# Tuning an antibody against a DUF3081 domain-containing protein

The surface this antibody covers spans a few strands, the end of a helix and neighbouring loops. It mixes acidic side chains with aromatic rings and exposed backbone. The target is a DUF3081 domain-containing protein, and the binder is an Fv, a pair of heavy and light variable domains.

Target sequence: MKSKTYDIINQLLLEYETGVRKNDDITIHEVIGLHEEKGVIFGALEVEYNDYCYLIHFEIGNRWVFPSKNDIKEIENTLFNIIDEEIKKHFKN

Starting design: VH: QVQLVQSGAEVKKPGASVKVSCKASGYTSPIFFLHWVRQAPGQGLEWIGKIFTAPGSTHFNQKFEDRATLTVDRSTSTVYMELSSLRSEDTAVYYCAKDRKKVLYYWGQGTTVTVSS VL: DIQMTQSPSSLSASVGDRVTITCRTSGNVYRLLAWYQQKPGKAPKLLIYNADDLADAVPSRFSGSGSGTDYTLTISSLQPEDFATYYCQHYLRSSRTFGGGTKVEIK

In silico complex, binder last:
Amino acid sequence: MKSKTYDIINQLLLEYETGVRKNDDITIHEVIGLHEEKGVIFGALEVEYNDYCYLIHFEIGNRWVFPSKNDIKEIENTLFNIIDEEIKKHFKN
Amino acid sequence: QVQLVQSGAEVKKPGASVKVSCKASGYTSPIFFLHWVRQAPGQGLEWIGKIFTAPGSTHFNQKFEDRATLTVDRSTSTVYMELSSLRSEDTAVYYCAKDRKKVLYYWGQGTTVTVSS
Amino acid sequence: DIQMTQSPSSLSASVGDRVTITCRTSGNVYRLLAWYQQKPGKAPKLLIYNADDLADAVPSRFSGSGSGTDYTLTISSLQPEDFATYYCQHYLRSSRTFGGGTKVEIK
Repeated sequence: MKSKTYDIINQLLLEYETGVRKNDDITIHEVIGLHEEKGVIFGALEVEYNDYCYLIHFEIGNRWVFPSKNDIKEIENTLFNIIDEEIKKHFKN
Repeated sequence: QVQLVQSGAEVKKPGASVKVSCKASGYTSPIFFLHWVRQAPGQGLEWIGKIFTAPGSTHFNQKFEDRATLTVDRSTSTVYMELSSLRSEDTAVYYCAKDRKKVLYYWGQGTTVTVSS
Repeated sequence: DIQMTQSPSSLSASVGDRVTITCRTSGNVYRLLAWYQQKPGKAPKLLIYNADDLADAVPSRFSGSGSGTDYTLTISSLQPEDFATYYCQHYLRSSRTFGGGTKVEIK
């Protein structure tokens, strides 16, 4: 059984992958994988940022024991902060 | 300036395969999405599929899934589209296109493939 | 899969005419819709994306509108260089589907 946090992230990523939800800077082309193991959610994404494309992998610890509707925005912000940091690793030599 | 340059025209017999190349230039990254679109004489545009060049993942129009192969040489920023088991109805102009934010923004000049006995 | 229906399939018009081309989709494409122009022997050229955004260097006489399943390309005052075939295309998710095209011919 998958956590509620996993379900929220999965739905958010689906909405971005289809294009019905947009981020101003980051385009999610494909969600390659998403799984949860021992309280950590792992993902792989094909993304576009500033006219360049990247394959990124991310990890997000599930710190939301019983996420509420108010927590969805916090989860989204955390997810995109992590995605942004993973993209920025490709800028470094 | 992004430019897509395709290989030259091909004439093939039914049952053969064809391999069309598309070389991208005008930017430094070997990592991108490239699409293939074809147009039979007097007909509309038909999407074949796309490739993400790292790690080379592909998505196809189901019509072509069994016969089309997309590969990449990242060192030269060149994508190859191979179509096997050719039929006369595969006669078309084949275009490559590079997207930006999922829209087909940059197009190659087209490659005419003629399949005739 | 989402089907794309363009209308009309062809039309005849004069320079200076207002031309309207319609694209209907079998399901909601959430304004993830582009319009392309193609002249004989040439590759398609992007005109409009996201239903109503002009691509770079596209004249302002071209405009797009619509939402849901109904989309429109308008040329406000047809010019000689606008005689071409026009295609709509959705890009919802990983797939792409083109409309059947609308040929705009000189009257």

Every structure here is computed, and every gain, loss or tie is an estimate, never a measurement. Numbering runs sequentially along each chain, with no antibody scheme. Binder residues are labelled heavy or light, and all others belong to the target.

At the start, the heavy chain lies across the strands around H29, E30, E46, E48 and Y52 to L55, while the light chain covers T18 to K22. Each design mutates the running best, which is initially this starting Fv.

Design 1. The heavy D99N/light L32S variant may well bind the target far less tightly than the start. Heavy D99, in CDR-H3, sits near the like-charged E48, and light L32, in CDR-L1, rests on G19. Asparagine should ease the repulsion, while serine gives up nonpolar bulk. The model cannot place this variant reliably, so there are no new contacts to apportion the blame.

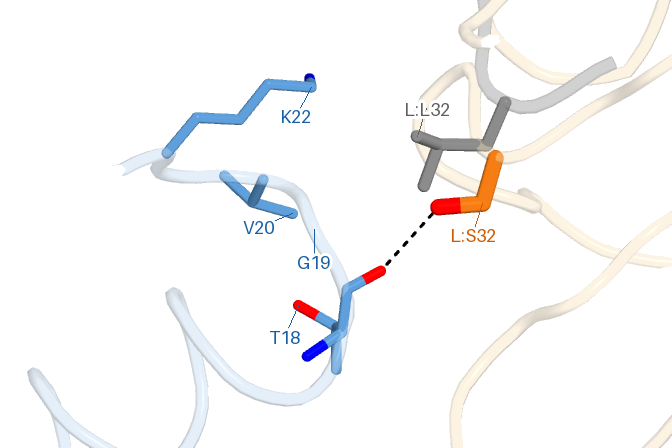
Light L32S near target T18, G19, V20 and K22, with the old side chain in gray, the new one in orange and target residues in blue. The close-ups each come from a single predicted structure, whose polar contacts are dashed; only those that persist from model to model count as bonds in the text.

Design 2. It would seem that heavy I31N/P55I leaves predicted affinity higher. Heavy I31, in CDR-H1, lies against C53, and heavy P55, in CDR-H2, against L55. The asparagine only grazes C53, and the isoleucine brushes I32, E46 and L55. These faint contacts do not explain the gain, but both mutations enter the running best.

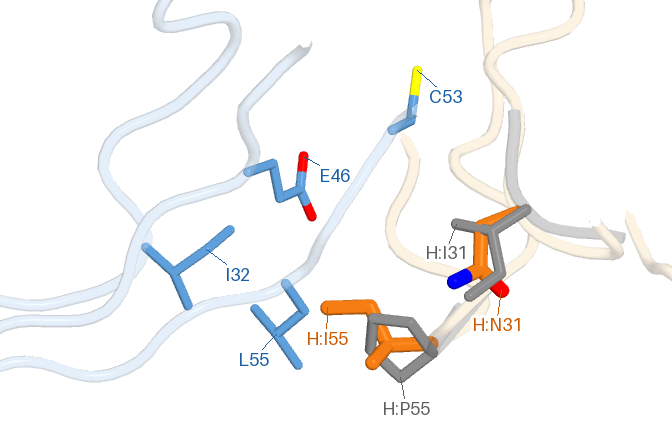
Heavy P55I and I31N beside target I32, E46, C53 and L55.

Design 3. If the binder is given heavy F32L/light R93L, it is predicted to bind much worse. Heavy position 32 skims C53 with either side chain, and light position 93, in CDR-L3, stays against T18. Heavy K102 even adds a hydrogen bond to the Y16 backbone. The contacts offer no explanation, though removing a polar, positive side chain near this acidic surface may matter.

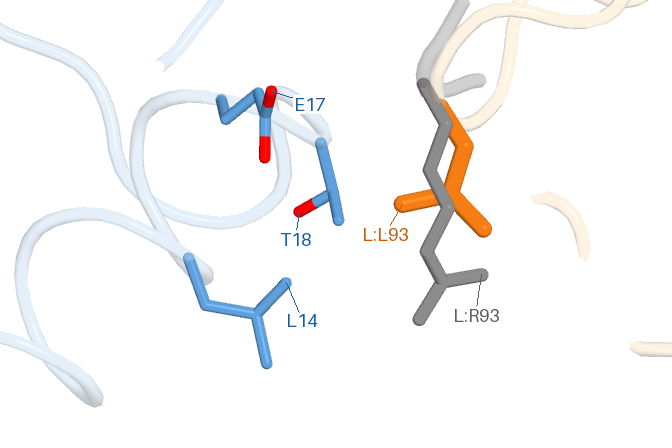
Light R93L beside target L14, E17 and T18.

Design 4. Applied to this binder, heavy F52R/light Y30R is predicted to be very detrimental to binding. The heavy F52 ring, in CDR-H2, covers E46, C53 and Y54, and light Y30, in CDR-L1, leans on V20. With arginines in their place, no dependable complex emerges. A flexible, charged side chain is plausibly a poor substitute for a ring at one or both sites.

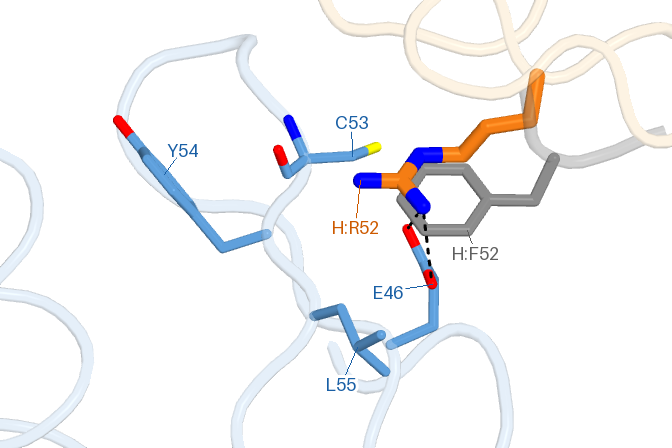
Heavy F52R beside target E46, C53, Y54 and L55.

Design 5. The heavy S29K/F33L variant's modelled grip on the target is tighter than before. In CDR-H1, heavy S29 touches Y52, whereas the lysine finds no lasting partner. Heavy F33 spans H29, E46 and C53, and leucine keeps only H29. Heavy N31 now forms a backbone-to-backbone hydrogen bond with C53, and heavy K102 shifts its packing from H29 to G19, although heavy K50 and light S94 let go of E30. Perhaps the smaller side chain lets the loop settle against the strand, but neither mutation is tested alone. Both are carried forward.

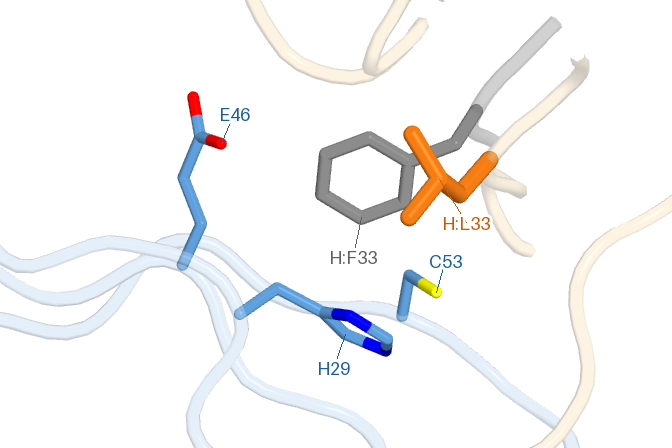
Heavy F33L beside target H29, E46 and C53.

Design 6. The heavy P30L/light R93Q variant is expected to bind about as tightly as the running best. The leucine loses the proline's contact with Y52, but heavy T28 picks up a hydrogen bond to that tyrosine, while heavy H59 drops its bond to E30. Light Q93 preserves both the packing and the backbone hydrogen bond at T18, suggesting that the arginine's charge is not essential. Neither mutation is kept.

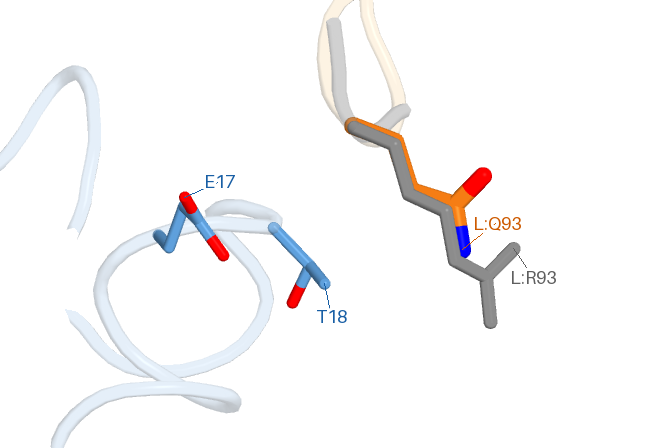
Light R93Q beside target E17 and T18.

Design 7. Heavy K101N/light Y30G appears to leave computed affinity lower. Heavy position 101, in CDR-H3, keeps its backbone hydrogen bond to E48, and the asparagine adds a bond to T27. Glycine gives up the tyrosine's contact with V20, though light L92 gains one with T18. The cost could lie in the missing ring, the missing positive charge near E48, or both.

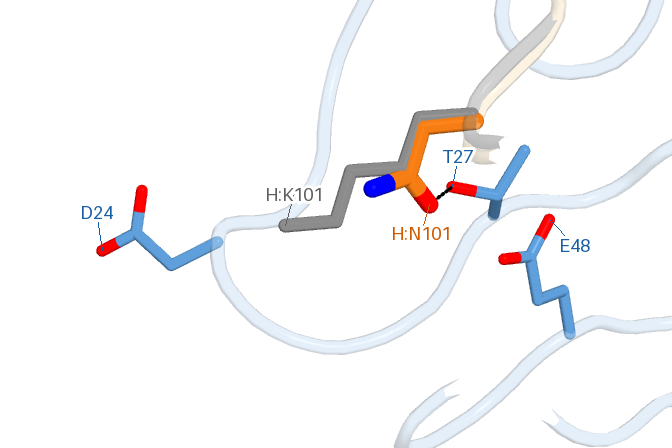
Heavy K101N beside target D24, T27 and E48.

Design 8. Given heavy K101Q/light R93Y, the binder will likely bind worse, by the model's estimate. Glutamine also retains the backbone bond to E48 without the lysine's charge. Light Y93 still rests on T18 but loses the backbone hydrogen bond there. Heavy N31 likewise trades its backbone bond with C53 for simple packing, and heavy H59 no longer packs against E30. The lost charge and looser backbone pairing are both plausible causes.

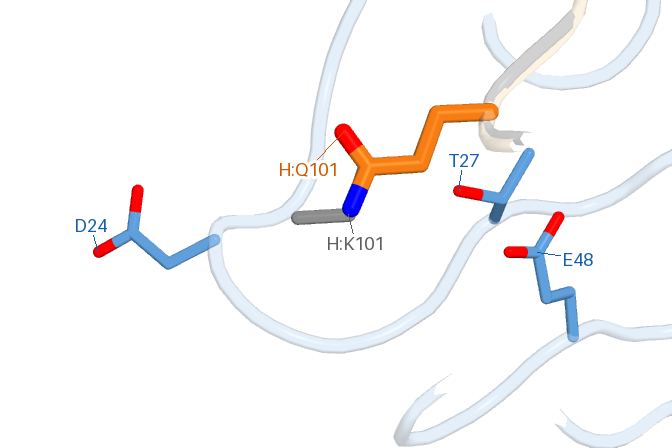
Heavy K101Q beside target D24, T27 and E48.

Design 9. Heavy F32V/A54I is predicted to be roughly neutral for binding. Valine grazes C53 just as phenylalanine does. In CDR-H2, heavy A54 hardly reaches L55, while the larger isoleucine sits against C53 and Y54. Heavy F52, however, exchanges Y54 for H29, and heavy H59 loses its packing on E30. The added bulk seems merely to redistribute contacts, and the running best stands.

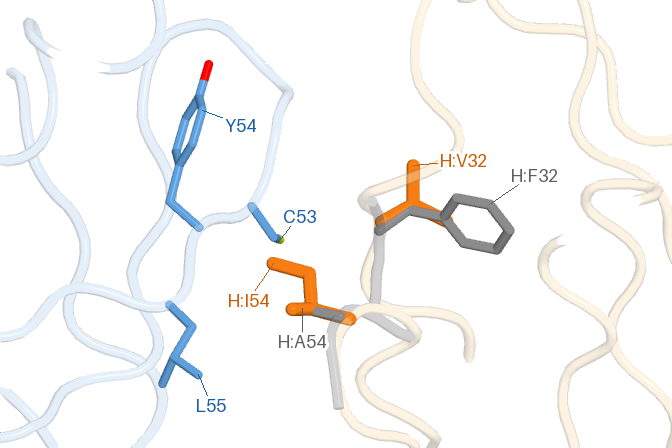
Heavy A54I and F32V beside target C53, Y54 and L55.

Design 10. With heavy N31L/F52Y, the predicted grip is hardly tighter or looser than before. Heavy L31 keeps the backbone bond with C53 and adds packing against Y52 and Y54. Heavy Y52 keeps a ring on E46, trades C53 and Y54 for H29 and E30, and hydrogen-bonds to E30. Heavy K50 regains its salt bridge to E30 and heavy T28 bonds to target Y52, while heavy H59 loses its E30 bond. The richer contacts bring no clear gain, and the pair is set aside.

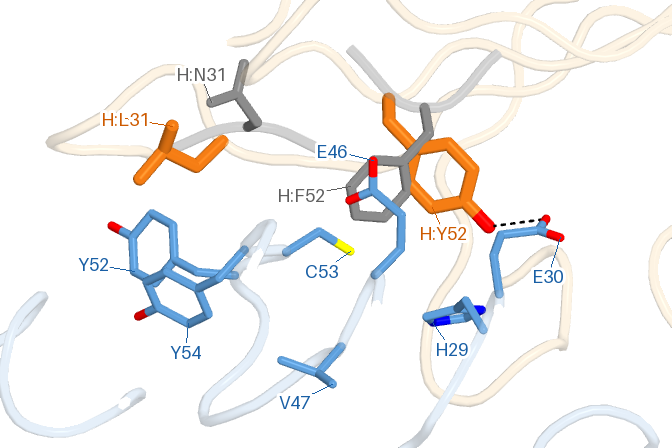
Heavy F52Y and N31L among target H29, E30, E46, V47, Y52, C53 and Y54.

Design 11. The heavy K101L/light N50P variant may well bind far less tightly than the running best, the model suggests. The backbone bond to E48 survives again, now with a nonpolar side chain in acidic surroundings. In CDR-L2, light N50 only just reaches K22, and proline, which could strain the loop, makes no steady contact. Heavy N31 also loses its backbone bond with C53. Every design replacing heavy K101 has fallen back, which points to its charge, though each carries a second mutation.

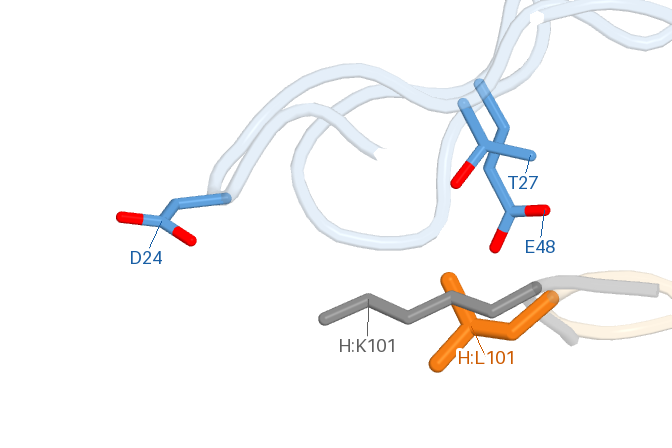
Heavy K101L beside target D24, T27 and E48.

Design 12. It would seem that heavy N31H/light R93E leaves predicted affinity much lower. Histidine rests on C53 without the backbone bond that asparagine and leucine make. Glutamate loses hold of T18 altogether, perhaps repelled by nearby E17. Heavy F52 also slips off Y54, and heavy H59 stops packing on E30. Backbone pairing is lost on both chains at once, which probably contributes to the drop.

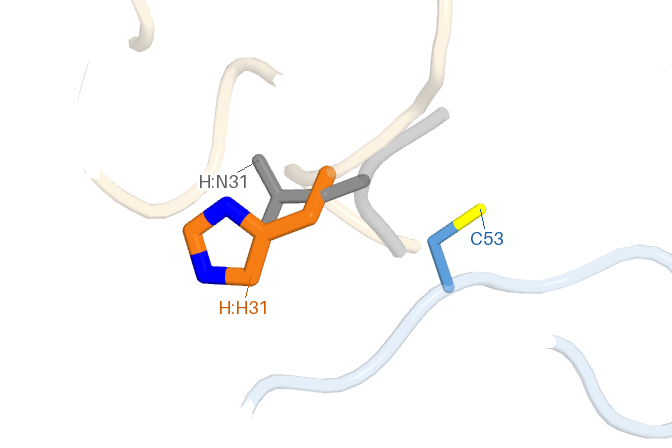
Heavy N31H beside target C53.

Design 13. If the binder is given heavy F32H/A54P, it is expected to bind better. Where phenylalanine skims C53, histidine packs against Y52, and where alanine brushes L55, proline sits on C53. Heavy T28 and K29 gain hydrogen bonds to Y52 and Y54 respectively, and heavy N31 adds packing on C53, while heavy H59 loses its E30 bond. A more polar ring and a stiffer CDR-H2 may together seat the loops more closely on this strand. This becomes the running best.

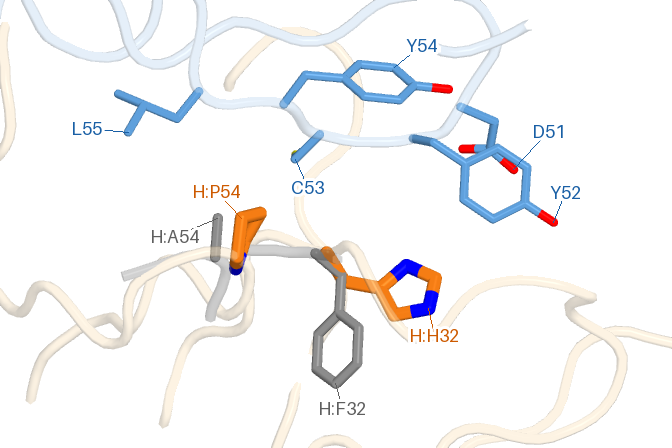
Heavy A54P and F32H along target D51, Y52, C53, Y54 and L55.

Design 14. Applied to this binder, light N50G/L92Y is predicted to be about neutral. Glycine drops the faint contact with K22. In CDR-L3, tyrosine packs against T18 and V20, which the leucine only brushes. Either the changes offset each other or neither matters much, and they are not kept.

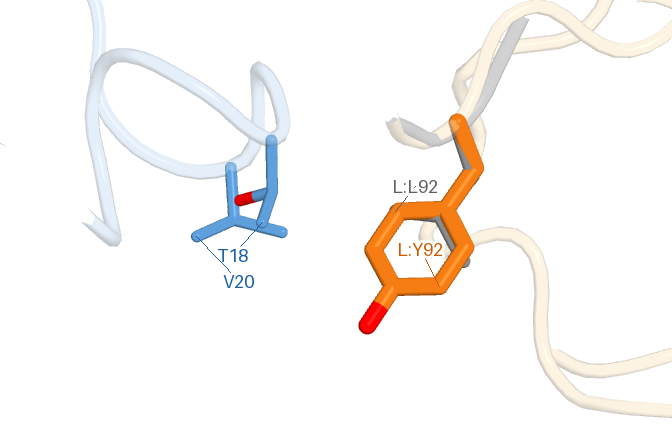
Light L92Y beside target T18 and V20.

Design 15. The light Y91H/S94N variant's computed grip is much the same as before. Light position 91 grazes T18 with either ring. Light S94 hydrogen-bonds to E30 in the running best, whereas asparagine merely skims H29 and E30. Heavy K50 loses its salt bridge to E30, but heavy H59 bonds there instead, so this glutamate's partners look interchangeable. The running best is unchanged.

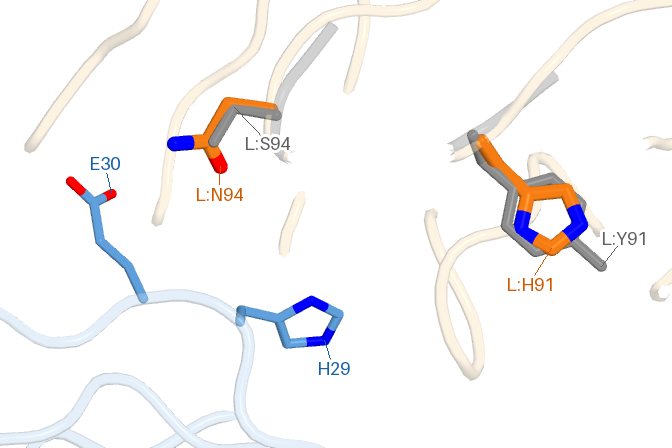
Light S94N and Y91H near target H29 and E30.

Design 16. The heavy I55L/K102Q variant is predicted to bind less tightly than the running best. Heavy I55 now lies against target L55, and leucine only brushes that area. Heavy K102, in CDR-H3, hydrogen-bonds to the backbones of E17 and I28 and packs on G19 and T27. Glutamine retains just E17 and T27, and heavy K50 and light S94 release E30. Lysine's length and charge may be what lets it bridge those backbones, though the leucine could share the blame.

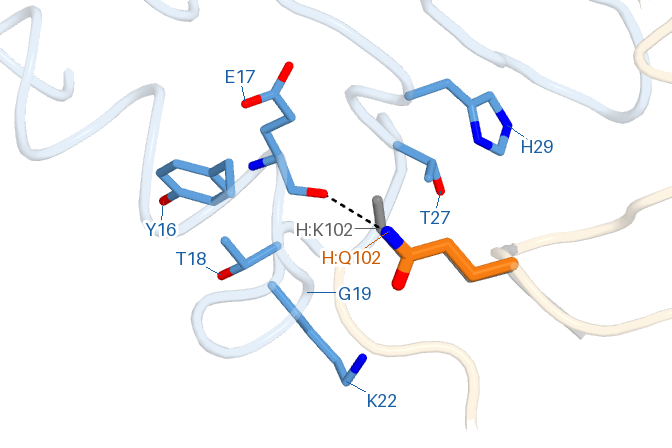
Heavy K102Q among target Y16, E17, T18, G19, K22, T27 and H29.

Design 17. Heavy F52I/light L32F appears to leave modelled affinity far lower. Isoleucine keeps E46 but loses C53 and Y54, while light F32 reaches T18 as well as G19. Heavy K29 loses its bond to Y54, heavy N31 replaces heavy H32 against Y52, and heavy R100 takes over the D51 salt bridge from heavy K98. Tyrosine is tolerated at heavy 52 while designs with arginine or isoleucine fare badly, so a flat ring probably matters, although the bulkier light F32 may also hurt.

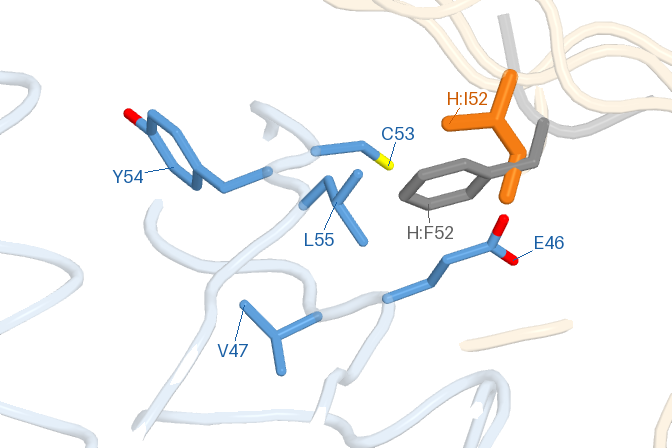
Heavy F52I beside target E46, V47, C53, Y54 and L55.

The overall best is design 13, which carries heavy S29K/I31N/F32H/F33L/A54P/P55I and an unchanged light chain. It is predicted to bind far better than the start, with a confidently modelled interface.

Final design: VH: QVQLVQSGAEVKKPGASVKVSCKASGYTKPNHLLHWVRQAPGQGLEWIGKIFTPIGSTHFNQKFEDRATLTVDRSTSTVYMELSSLRSEDTAVYYCAKDRKKVLYYWGQGTTVTVSS VL: DIQMTQSPSSLSASVGDRVTITCRTSGNVYRLLAWYQQKPGKAPKLLIYNADDLADAVPSRFSGSGSGTDYTLTISSLQPEDFATYYCQHYLRSSRTFGGGTKVEIK

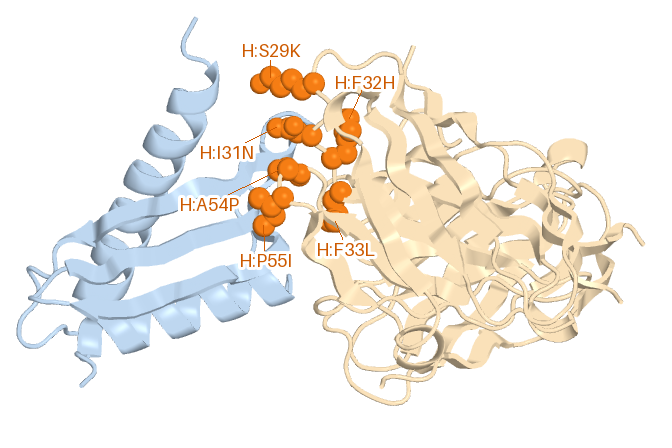
The whole final complex, with the target in pale blue, the binder in pale orange and side chains that differ from the start as orange spheres.

So what does this target want? Mutations always come in pairs here, so preferences at single positions are inferences. Above all, the predictions favor a close fit along Y52 to L55. That means backbone pairing between heavy 31 and C53, which asparagine or leucine allows, and an aromatic ring at heavy 52. Around these, the favored combination has heavy K29 bonding to Y54, heavy H32 on Y52, heavy L33 on H29, heavy P54 on C53 and heavy I55 on L55.

The predictions also favor lysine at heavy 101, near E48, and at heavy 102, bridging the E17 and I28 backbones. E30 takes polar partners such as heavy K50 and light S94, with some freedom over which. On the light chain, Y30 and L32 are best left covering V20 and G19, and position 93 suits a long polar side chain, arginine or glutamine, whose backbone pairs with T18.

The changes to avoid, as modelled, are removing the heavy 52 ring, neutralizing either of those CDR-H3 lysines, resizing light L32, and putting an acidic or hydrophobic residue at light 93.